Nanobody variants against a LysR family transcriptional regulator

The target was a LysR family transcriptional regulator from Pseudomonadota, or possibly one domain of it: MTDSKTLRVRVMQGETIAFGPGKADLLQAIAQTGSISGAAREMEMSYRRAWLLVEEMNRCFASPLVATATGGARGGGAAVTELGQEVLARYRRMQKKAAASIAADLRHLQGLMSAVQPEGEDDHA

The starting binder was a nanobody (VHH) of 115 residues: QLQLVESGGGLVQAGGSMRLSCAASRNVIWLDTGWHRQAPGKQRELVAKIHLDDTSYADSVKGRFTISRDNTKNTVYLQMNSLKVEDTAVYYCAAAGRHSGNTYWGQGTQVTVSS

Backbone model:
């Protein structure tokens, strides 16, 4: 299976990455931890970066993907909305389909690539 | 701070199998976690890594080694089958932040494959 560093699928809205691997991981981590801060901590992502990603994805879609509660039953937290769950599920399916459909070409292309290890870069949004 | 402790290394006959374990002090599901190895006189090389359900392997171990993770134990495993003398190395567990974070290393465990 092609990993996310080999093939990255990004859904663009103009120049903005509306949804991509980083936002997908963050959305899933928020669903599992119940908070933006918990997700950020587990991902070793700064809290500010996590908030900026949440703000951006919420702006890019017709309604928010992440809902926040101030002073709610859990004393403030975050939840993935129904739209957020749908976007995440469809994105994961899209990435798998894309990887499967191009697997042979990608394998061939990788066989043409240098063995030199590229410098790692953060894969946001 | 993340601590990683490897175990499971030792001496094994060529063609044999061995399983390495890497116990992490916290959840590593969101990190690029995996195994590197360093044979005498050679540079350390990536062997296998896992992030969420995504795995990748060096060409030299593909089909023989399997990386997996048990999230309830915060432990990453490397199952090594069909071992060859050239697999002899010190194996290091490593975890790296995907968002400009730190890289954490274990102390290493020796794997020796005898013919």
């Amino acid at each position: 299976m092609t990993d996310s560093k080999t093939l990255r699928v990004r859904v663009m809205q103009g120049e903005t990455i509306a949804f991509g691997p980083g936002k997908a991981d963050l959305l899933q981590a928020i669903a599992q931890t119940g908070s933006i801060s918990g997700a950020a901590r587990e991902m070793e992502m700064s809290y500010r970066r996590a908030w900026l990603l949440v703000e951006e994805m919420n702006r890019c879609f017709a309604s928010p993907l992440v809902a926040t509660a101030t002073g709610g039953a859990r004393g403030g937290g975050a939840a993935v909305t129904e739209l957020g769950q749908e976007v995440l599920a469809r994105y994961r399916r899209m990435q798998k389909k894309a990887a499967a459909s191009i697997a042979a070409d990608l394998r061939h292309l990788q066989g043409l690539m240098s063995a030199v290890q590229p410098e790692g870069e953060d894969d946001h949004a | 701070q993340l601590q990683l402790v490897e175990s499971g290394g030792g001496l094994v006959q060529a063609g044999g199998s061995m399983r390495l374990s890497c116990a992490a002090s916290r959840n590593v599901i969101w990190l690029d976690t995996g195994w590197h190895r360093q044979a005498p006189g050679k540079q350390r090389e990536l062997v296998a890594k896992i992030h969420l359900d995504d795995t990748s392997y060096a060409d030299s171990v593909k089909g023989r080694f399997t990386i997996s993770r048990d999230n309830t134990k915060n432990t990453v495993y490397l199952q090594m089958n069909s071992l060859k003398v050239e697999d002899t190395a010190v194996y290091y567990c490593a975890a790296a932040g995907r968002h400009s974070g730190n890289t954490y290393w274990g102390q290493g465990t020796q794997v020796t494959v005898s013919s």

The site centred on the target's helical residues Asp25, Gln28, Ala29, Gln32, Glu42 and Met43, and the loop residues Glu44 and Met45. The nanobody's CDR1 lay across the helical surface, CDR2 reached Asp25 and Asp3, and CDR3 met Met43 through Met45. Numbering is sequential along each chain and follows no antibody scheme.

All structures and outcomes were model predictions, and experiments might show different effects on binding. Each trial mutated the template, meaning the best design up to that point, and was judged against it.

Trial 1. The mutation W30F replaced a CDR1 tryptophan that lay against the target's Asp25, Gln28, Ala29, Gln32, Glu42 and Met43 and hydrogen-bonded to Glu42. By the model, the variant was more likely to bind, and it became the template. Phe30 kept Gln28, Ala29, Gln32 and Met43 but gave up the hydrogen bond, suggesting that the fit of the ring mattered more than that bond.

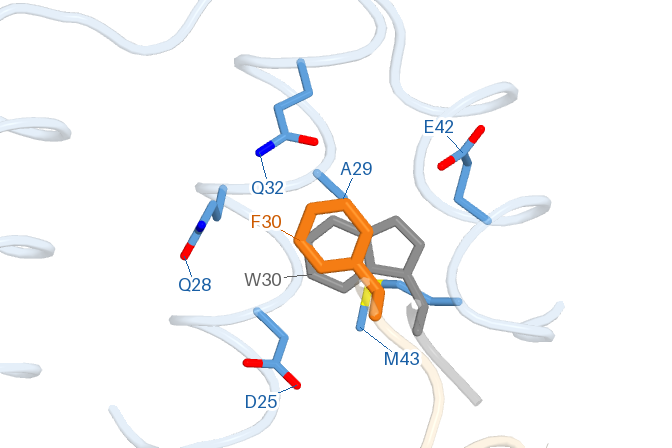
W30F, with the old side chain in gray, the new in orange, and target residues including Gln28, Ala29 and Met43 in blue. In every panel, a dashed line is a polar contact in that particular model; the discussion ignores those that don't recur across predictions.

Trial 2. In CDR3, H99W enlarged a histidine that rested on the target's Met43 and Met45. The model judged binding more likely, and the mutation was kept. Trp99 touched Gly22, Met45 and Arg49, while the binder's Ser100 gained a hydrogen bond to Glu44. The broad indole probably covered surface that histidine could not reach.

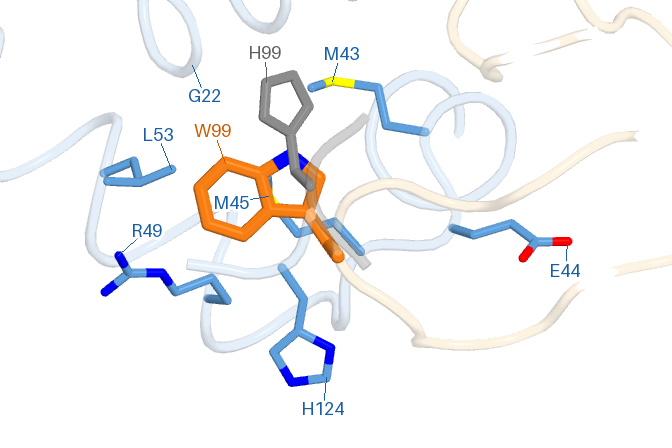
H99W among target residues including Gly22, Met43, Met45 and Arg49.

Trial 3. A96F and Y104H were made together in CDR3, where Ala96 had no lasting target contact and Tyr104 leaned on and hydrogen-bonded to the target's Glu44. The pair was predicted to make binding more likely and was carried forward. Phe96 found no steady partner and His104 repeated the tyrosine's interactions, so the contacts did not explain the gain, and neither mutation could be credited alone.

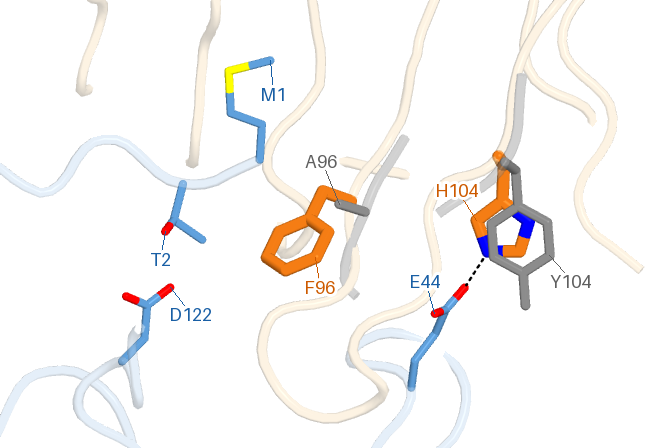
Y104H and A96F with target residues Met1, Thr2, Glu44 and Asp122.

Trial 4. H51K altered a CDR2 histidine hydrogen-bonded to the target's Asp25, and R98K a CDR3 arginine near the target's similarly charged Arg8. The modelled likelihood of binding was about the same, so the template stood. Lys51 formed a salt bridge with Asp25, and the binder's Asp59 gained a hydrogen bond to Thr2, but Lys98 still placed a positive charge near Arg8. The separate effects may have been small or may have cancelled.

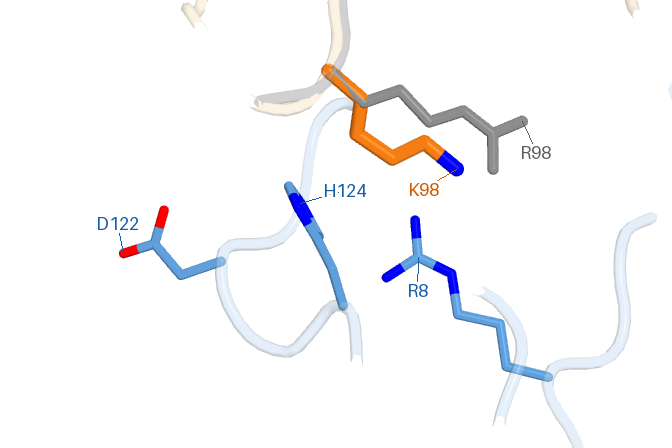
R98K with target residues Arg8, Asp122 and His124.

Trial 5. W99I removed the indole that, in this template, touched the target's Met43, Met45, Arg49, Leu53 and His124. This variant was less likely to bind, by the model, and was set aside. Ile99 retained only Met45 and His124, which suggested that hydrophobic character was insufficient without reach.

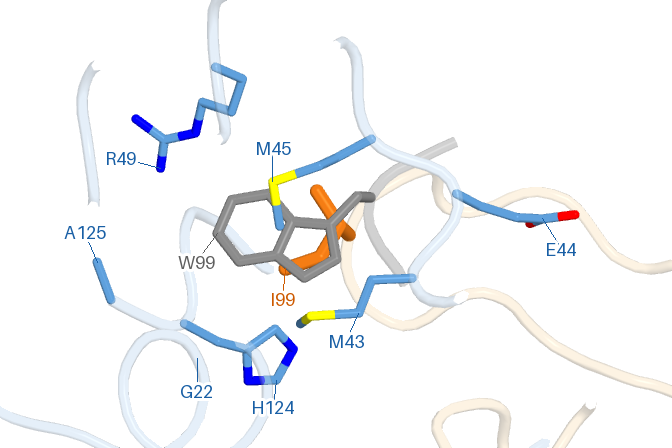
W99I with target residues including Met43, Met45, Arg49 and His124.

Trial 6. T103I changed a CDR3 threonine with no stable partner on the target. The model found binding about as likely as before, and threonine stayed. Ile103 was equally uninvolved, and a new hydrogen bond from the binder's Asp59 to the target's Met1 backbone brought no evident benefit.

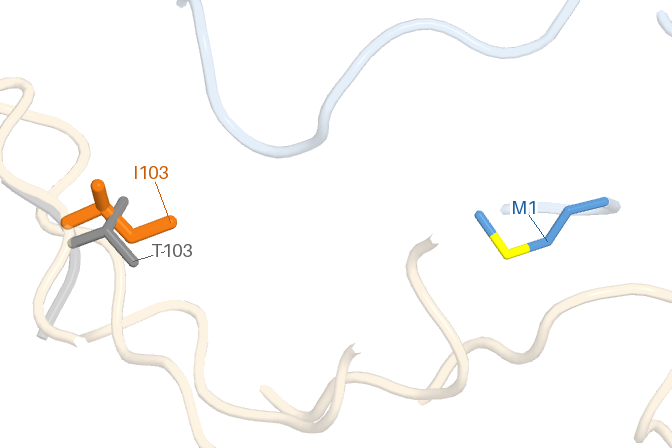
T103I with target residue Met1.

Trial 7. W99T put a small polar residue in place of the tryptophan spanning the target's Met43, Met45, Arg49, Leu53 and His124. Binding became less likely in the prediction, and Trp99 was retained. Thr99 touched Met45 and hydrogen-bonded to the backbone of Met43 and Glu44, while the binder's Phe96 met the target's Met1. These additions apparently could not repay the loss of the ring's broad contact.

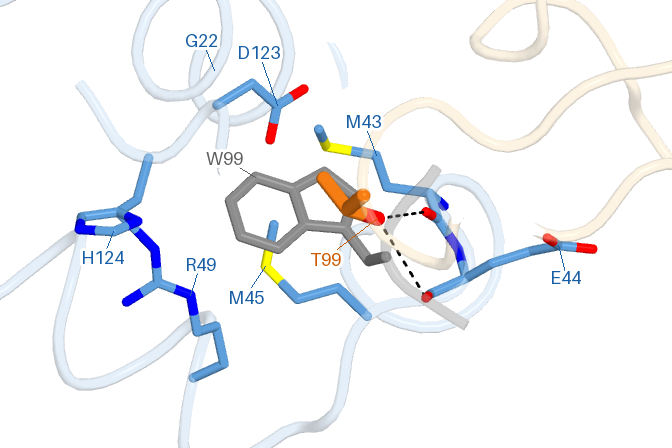
W99T with target residues including Met43, Glu44, Met45 and Arg49.

Trial 8. In CDR1, I29Q replaced an isoleucine that only grazed the target's Gln32. The resulting design, more likely to bind according to the model, became the template. Gln29 hydrogen-bonded to Gln32, and the binder's Leu52 settled against Gln28. An amide able to donate and accept hydrogen bonds probably suited this polar neighbour better than a hydrocarbon did.

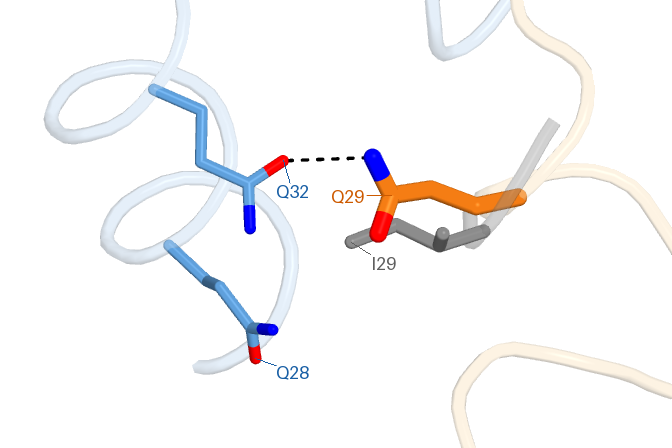
I29Q with target residues Gln28 and Gln32.

Trial 9. F30I was combined with T103A. Phe30 sat against the target's Asp25, Gln28, Ala29, Glu42 and Met43, whereas Thr103 had no steady contact. The model rated the variant far less likely to bind, and it was dropped. The nanobody shifted, Ile30 lacked the Ala29 contact, and Trp99 lost the target's Arg49 and Leu53, although the binder's Arg98 gained a salt bridge to Asp25. Loss of the ring seemed the likelier cause, but the trial did not isolate it.

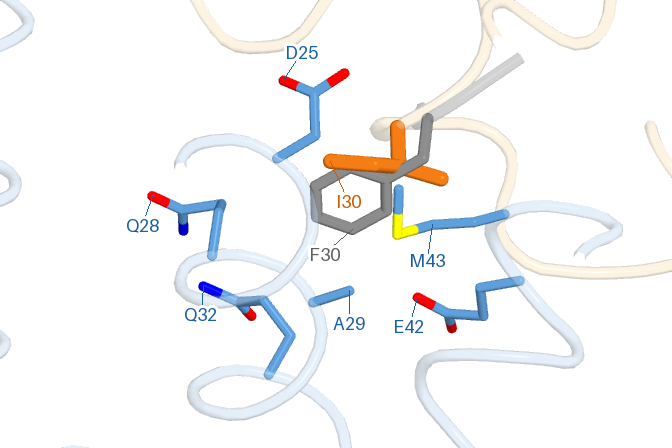
F30I with target residues including Asp25, Gln28, Ala29 and Met43.

Trial 10. G97Q and R98N changed adjacent CDR3 residues that brushed the target's Glu44 and Asp25, respectively. Together they made binding less likely, by the model, and neither was kept. In a shifted pose, Gln97 hydrogen-bonded to the Met43 backbone, and Asn98 to Ser4, Arg8 and Asp25. The binder's Asn27, Phe30 and Leu31 all lost contacts, so the new bonds may have come at the expense of CDR1 packing.

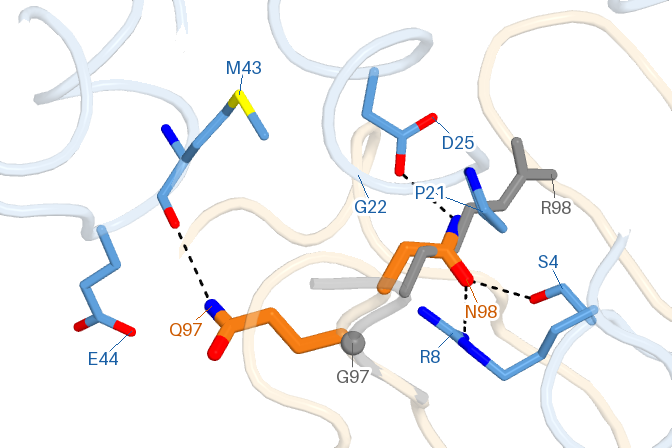
R98N and G97Q, with the old binder laid onto the new pose, beside target residues including Ser4, Arg8, Asp25 and Met43.

Trial 11. F96H and H104N replaced a phenylalanine without a regular target contact and a histidine that lay against and hydrogen-bonded to the target's Glu44. The predicted chance of binding hardly moved, leaving the template in place. Asn104 only skimmed Glu44, while the binder's Ser56 gained contact with Asp3. The hydrogen bond from position 104 therefore appeared dispensable, at least in this combination.

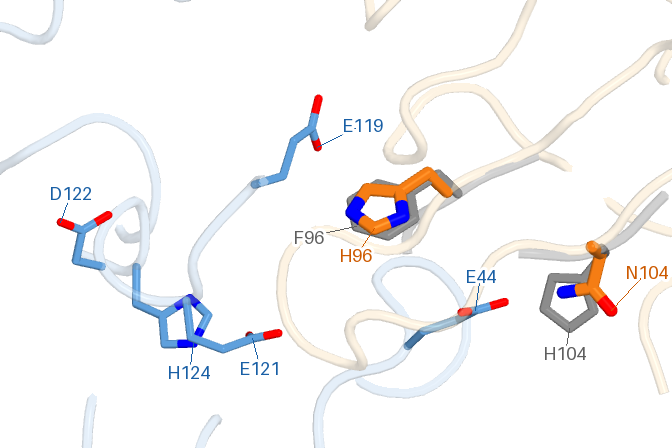
F96H and H104N with target residues including Glu44, Glu119 and Asp122.

Trial 12. N27Y introduced an aromatic ring at a CDR1 asparagine that rested on the target's Glu42. By the model, this design was less likely to bind, and it was not adopted. Tyr27 also rested on Glu42, so the contacts offered no clear reason for the decline.

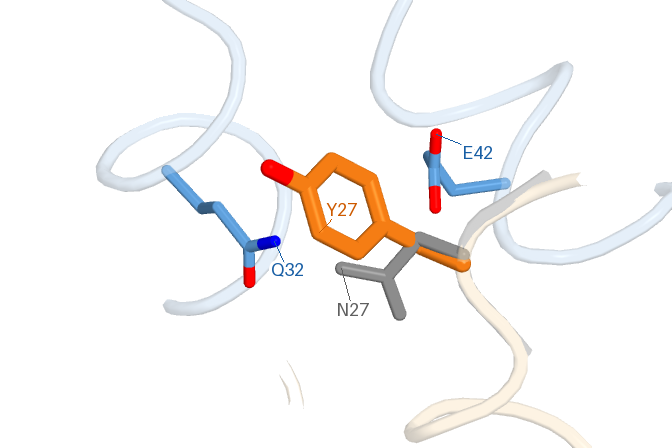
N27Y with target residues Gln32 and Glu42.

Trial 13. F30S exchanged the ring lying on the target's Asp25, Gln28, Ala29, Glu42 and Met43 for a short hydroxyl side chain. Binding was computed to be far less likely, and Phe30 stayed. Ser30 hydrogen-bonded to Glu42 and still touched Met43, but left Asp25, Gln28 and Ala29, and the binder's His51 lost its bond to Asp25. New polar contacts seemed a poor substitute for covering this helical surface.

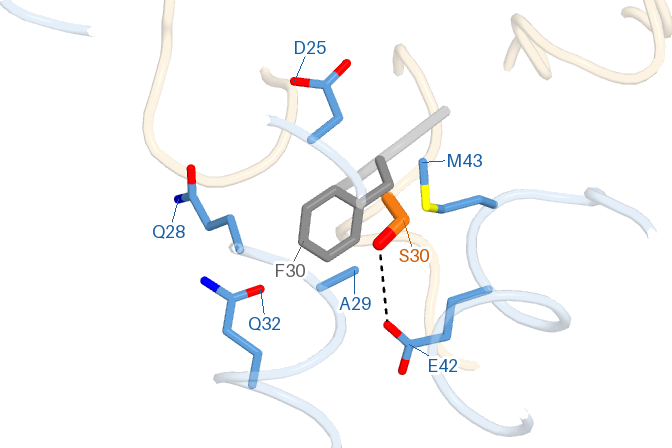
F30S with target residues including Asp25, Ala29, Glu42 and Met43.

Trial 14. In CDR1, L31N replaced a leucine that nestled against the target's Met43 and Glu44. The variant was set aside as less likely to bind in the model. Asn31 hydrogen-bonded to Glu44 but lost the leucine's packing, and neighbouring Phe30 lost contact with the target's Glu42. A nonpolar side chain was probably the better partner for Met43.

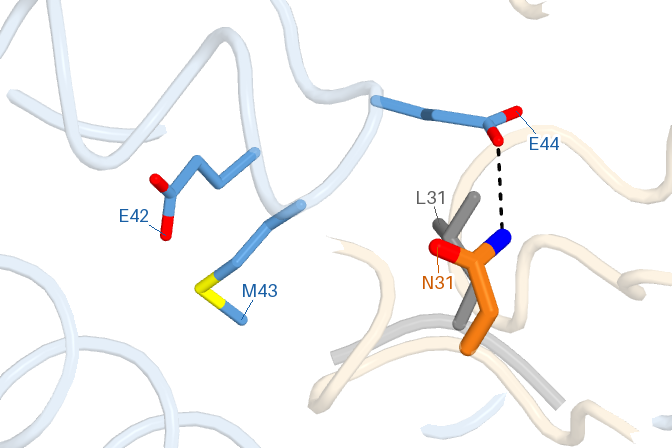
L31N with target residues Glu42, Met43 and Glu44.

Trial 15. W99V shortened the side chain that now lay across the target's Met45, Arg49 and Leu53. The model considered binding less likely, and the template was unchanged. Val99 reached only Met45, the nanobody moved, and its Phe30 lost contact with Glu42. As with isoleucine and threonine, the replacement appeared too small to span the patch.

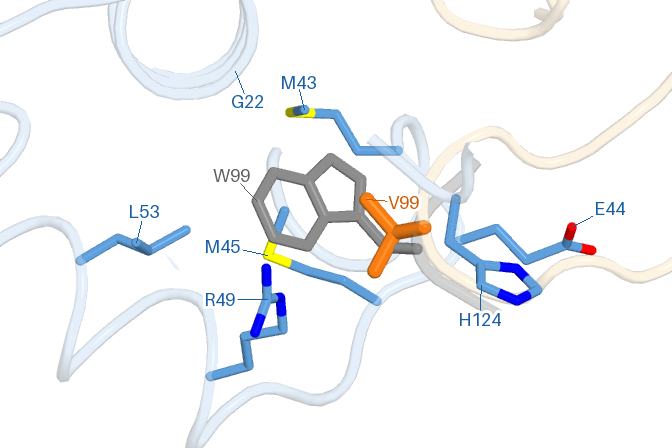
W99V with target residues including Met45, Arg49 and Leu53.

Trial 16. N27L swapped the asparagine touching the target's Glu42 for a nonpolar residue of similar size. This lowered the predicted likelihood of binding, so Asn27 remained. Leu27 made only glancing contact with Gln32 and Glu42. Elsewhere, the binder's Lys49 lost its salt bridge to Asp3, and its Arg98 came near the target's positively charged Lys5. Taken with N27Y, the result hinted that a small polar residue suited this position.

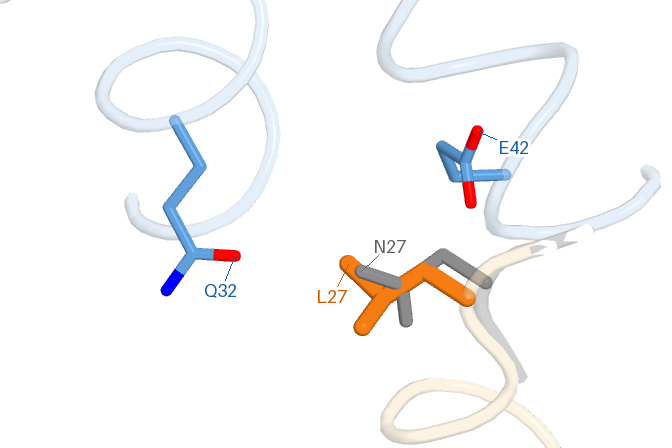
N27L with target residues Gln32 and Glu42.

Trial 17. D54S removed a negative charge from a CDR2 position with no persistent target contact in the template. The variant was about equally likely to bind, by the model, and was not carried forward. Ser54 lightly touched the target's Thr2 and Asp3, and the binder's Asp32 gained a salt bridge to Lys5. Position 54 seemed peripheral.

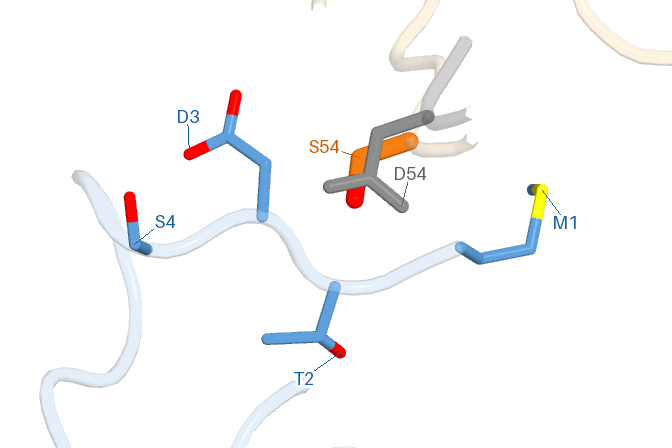
D54S with target residues Met1, Thr2, Asp3 and Ser4.

Trial 18. F30I and W99I together replaced the phenylalanine on the target's Asp25, Gln28, Ala29, Glu42 and Met43 and the tryptophan on Met45, Arg49 and Leu53. In the model, the double mutant was far less likely to bind, and it was discarded. The pose changed, Ile30 lost Ala29, Ile99 kept only Met45, and the binder's Asn27 left Glu42. Branched side chains probably could not reproduce the broad contact of the rings, although each mutation's share was unresolved.

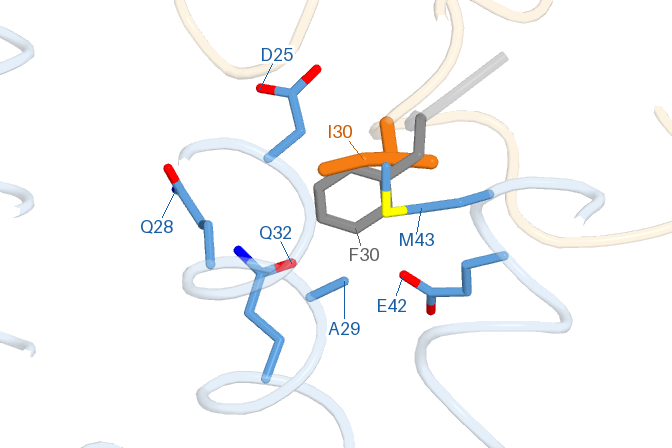
F30I with target residues including Asp25, Ala29, Glu42 and Met43.

The best design overall was the template established in trial 8, carrying I29Q, W30F, A96F, H99W and Y104H. By the model, it was far more likely to bind than the starting nanobody, and its interface was predicted with confidence.

Its sequence was: QLQLVESGGGLVQAGGSMRLSCAASRNVQFLDTGWHRQAPGKQRELVAKIHLDDTSYADSVKGRFTISRDNTKNTVYLQMNSLKVEDTAVYYCAAFGRWSGNTHWGQGTQVTVSS

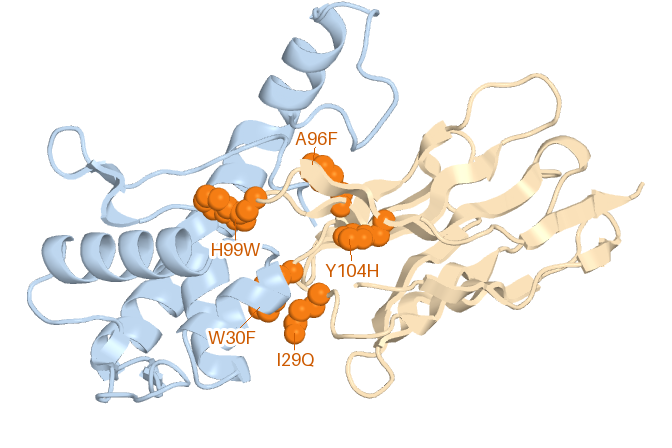
The final complex, with the target in pale blue, the binder in pale orange, and side chains that differ from the start as orange spheres.

The predictions favored a binder with two aromatic anchors. At position 30, phenylalanine suited the surface around the target's Gln28, Ala29 and Met43 better than tryptophan and far better than serine. At position 99, tryptophan stretched from the target's Met45 to Arg49 and Leu53 and outperformed every smaller residue tried. Around these anchors, the model preferred nonpolar Leu31 against Met43, the amide of Gln29 facing Gln32, and small, polar Asn27 beside Glu42.

Basic and polar binder residues met the target's acidic groups: Arg26, Ser100 and His104 engaged Glu44, His51 engaged Asp25, and Lys49 engaged Asp3. Some substitutions at binder positions 54 and 103, and paired ones at 51 and 98 or at 96 and 104, made little predicted difference. The predictions argued against shrinking either anchor to a non-aromatic residue, placing leucine or tyrosine at position 27, and trading established packing for additional hydrogen bonds.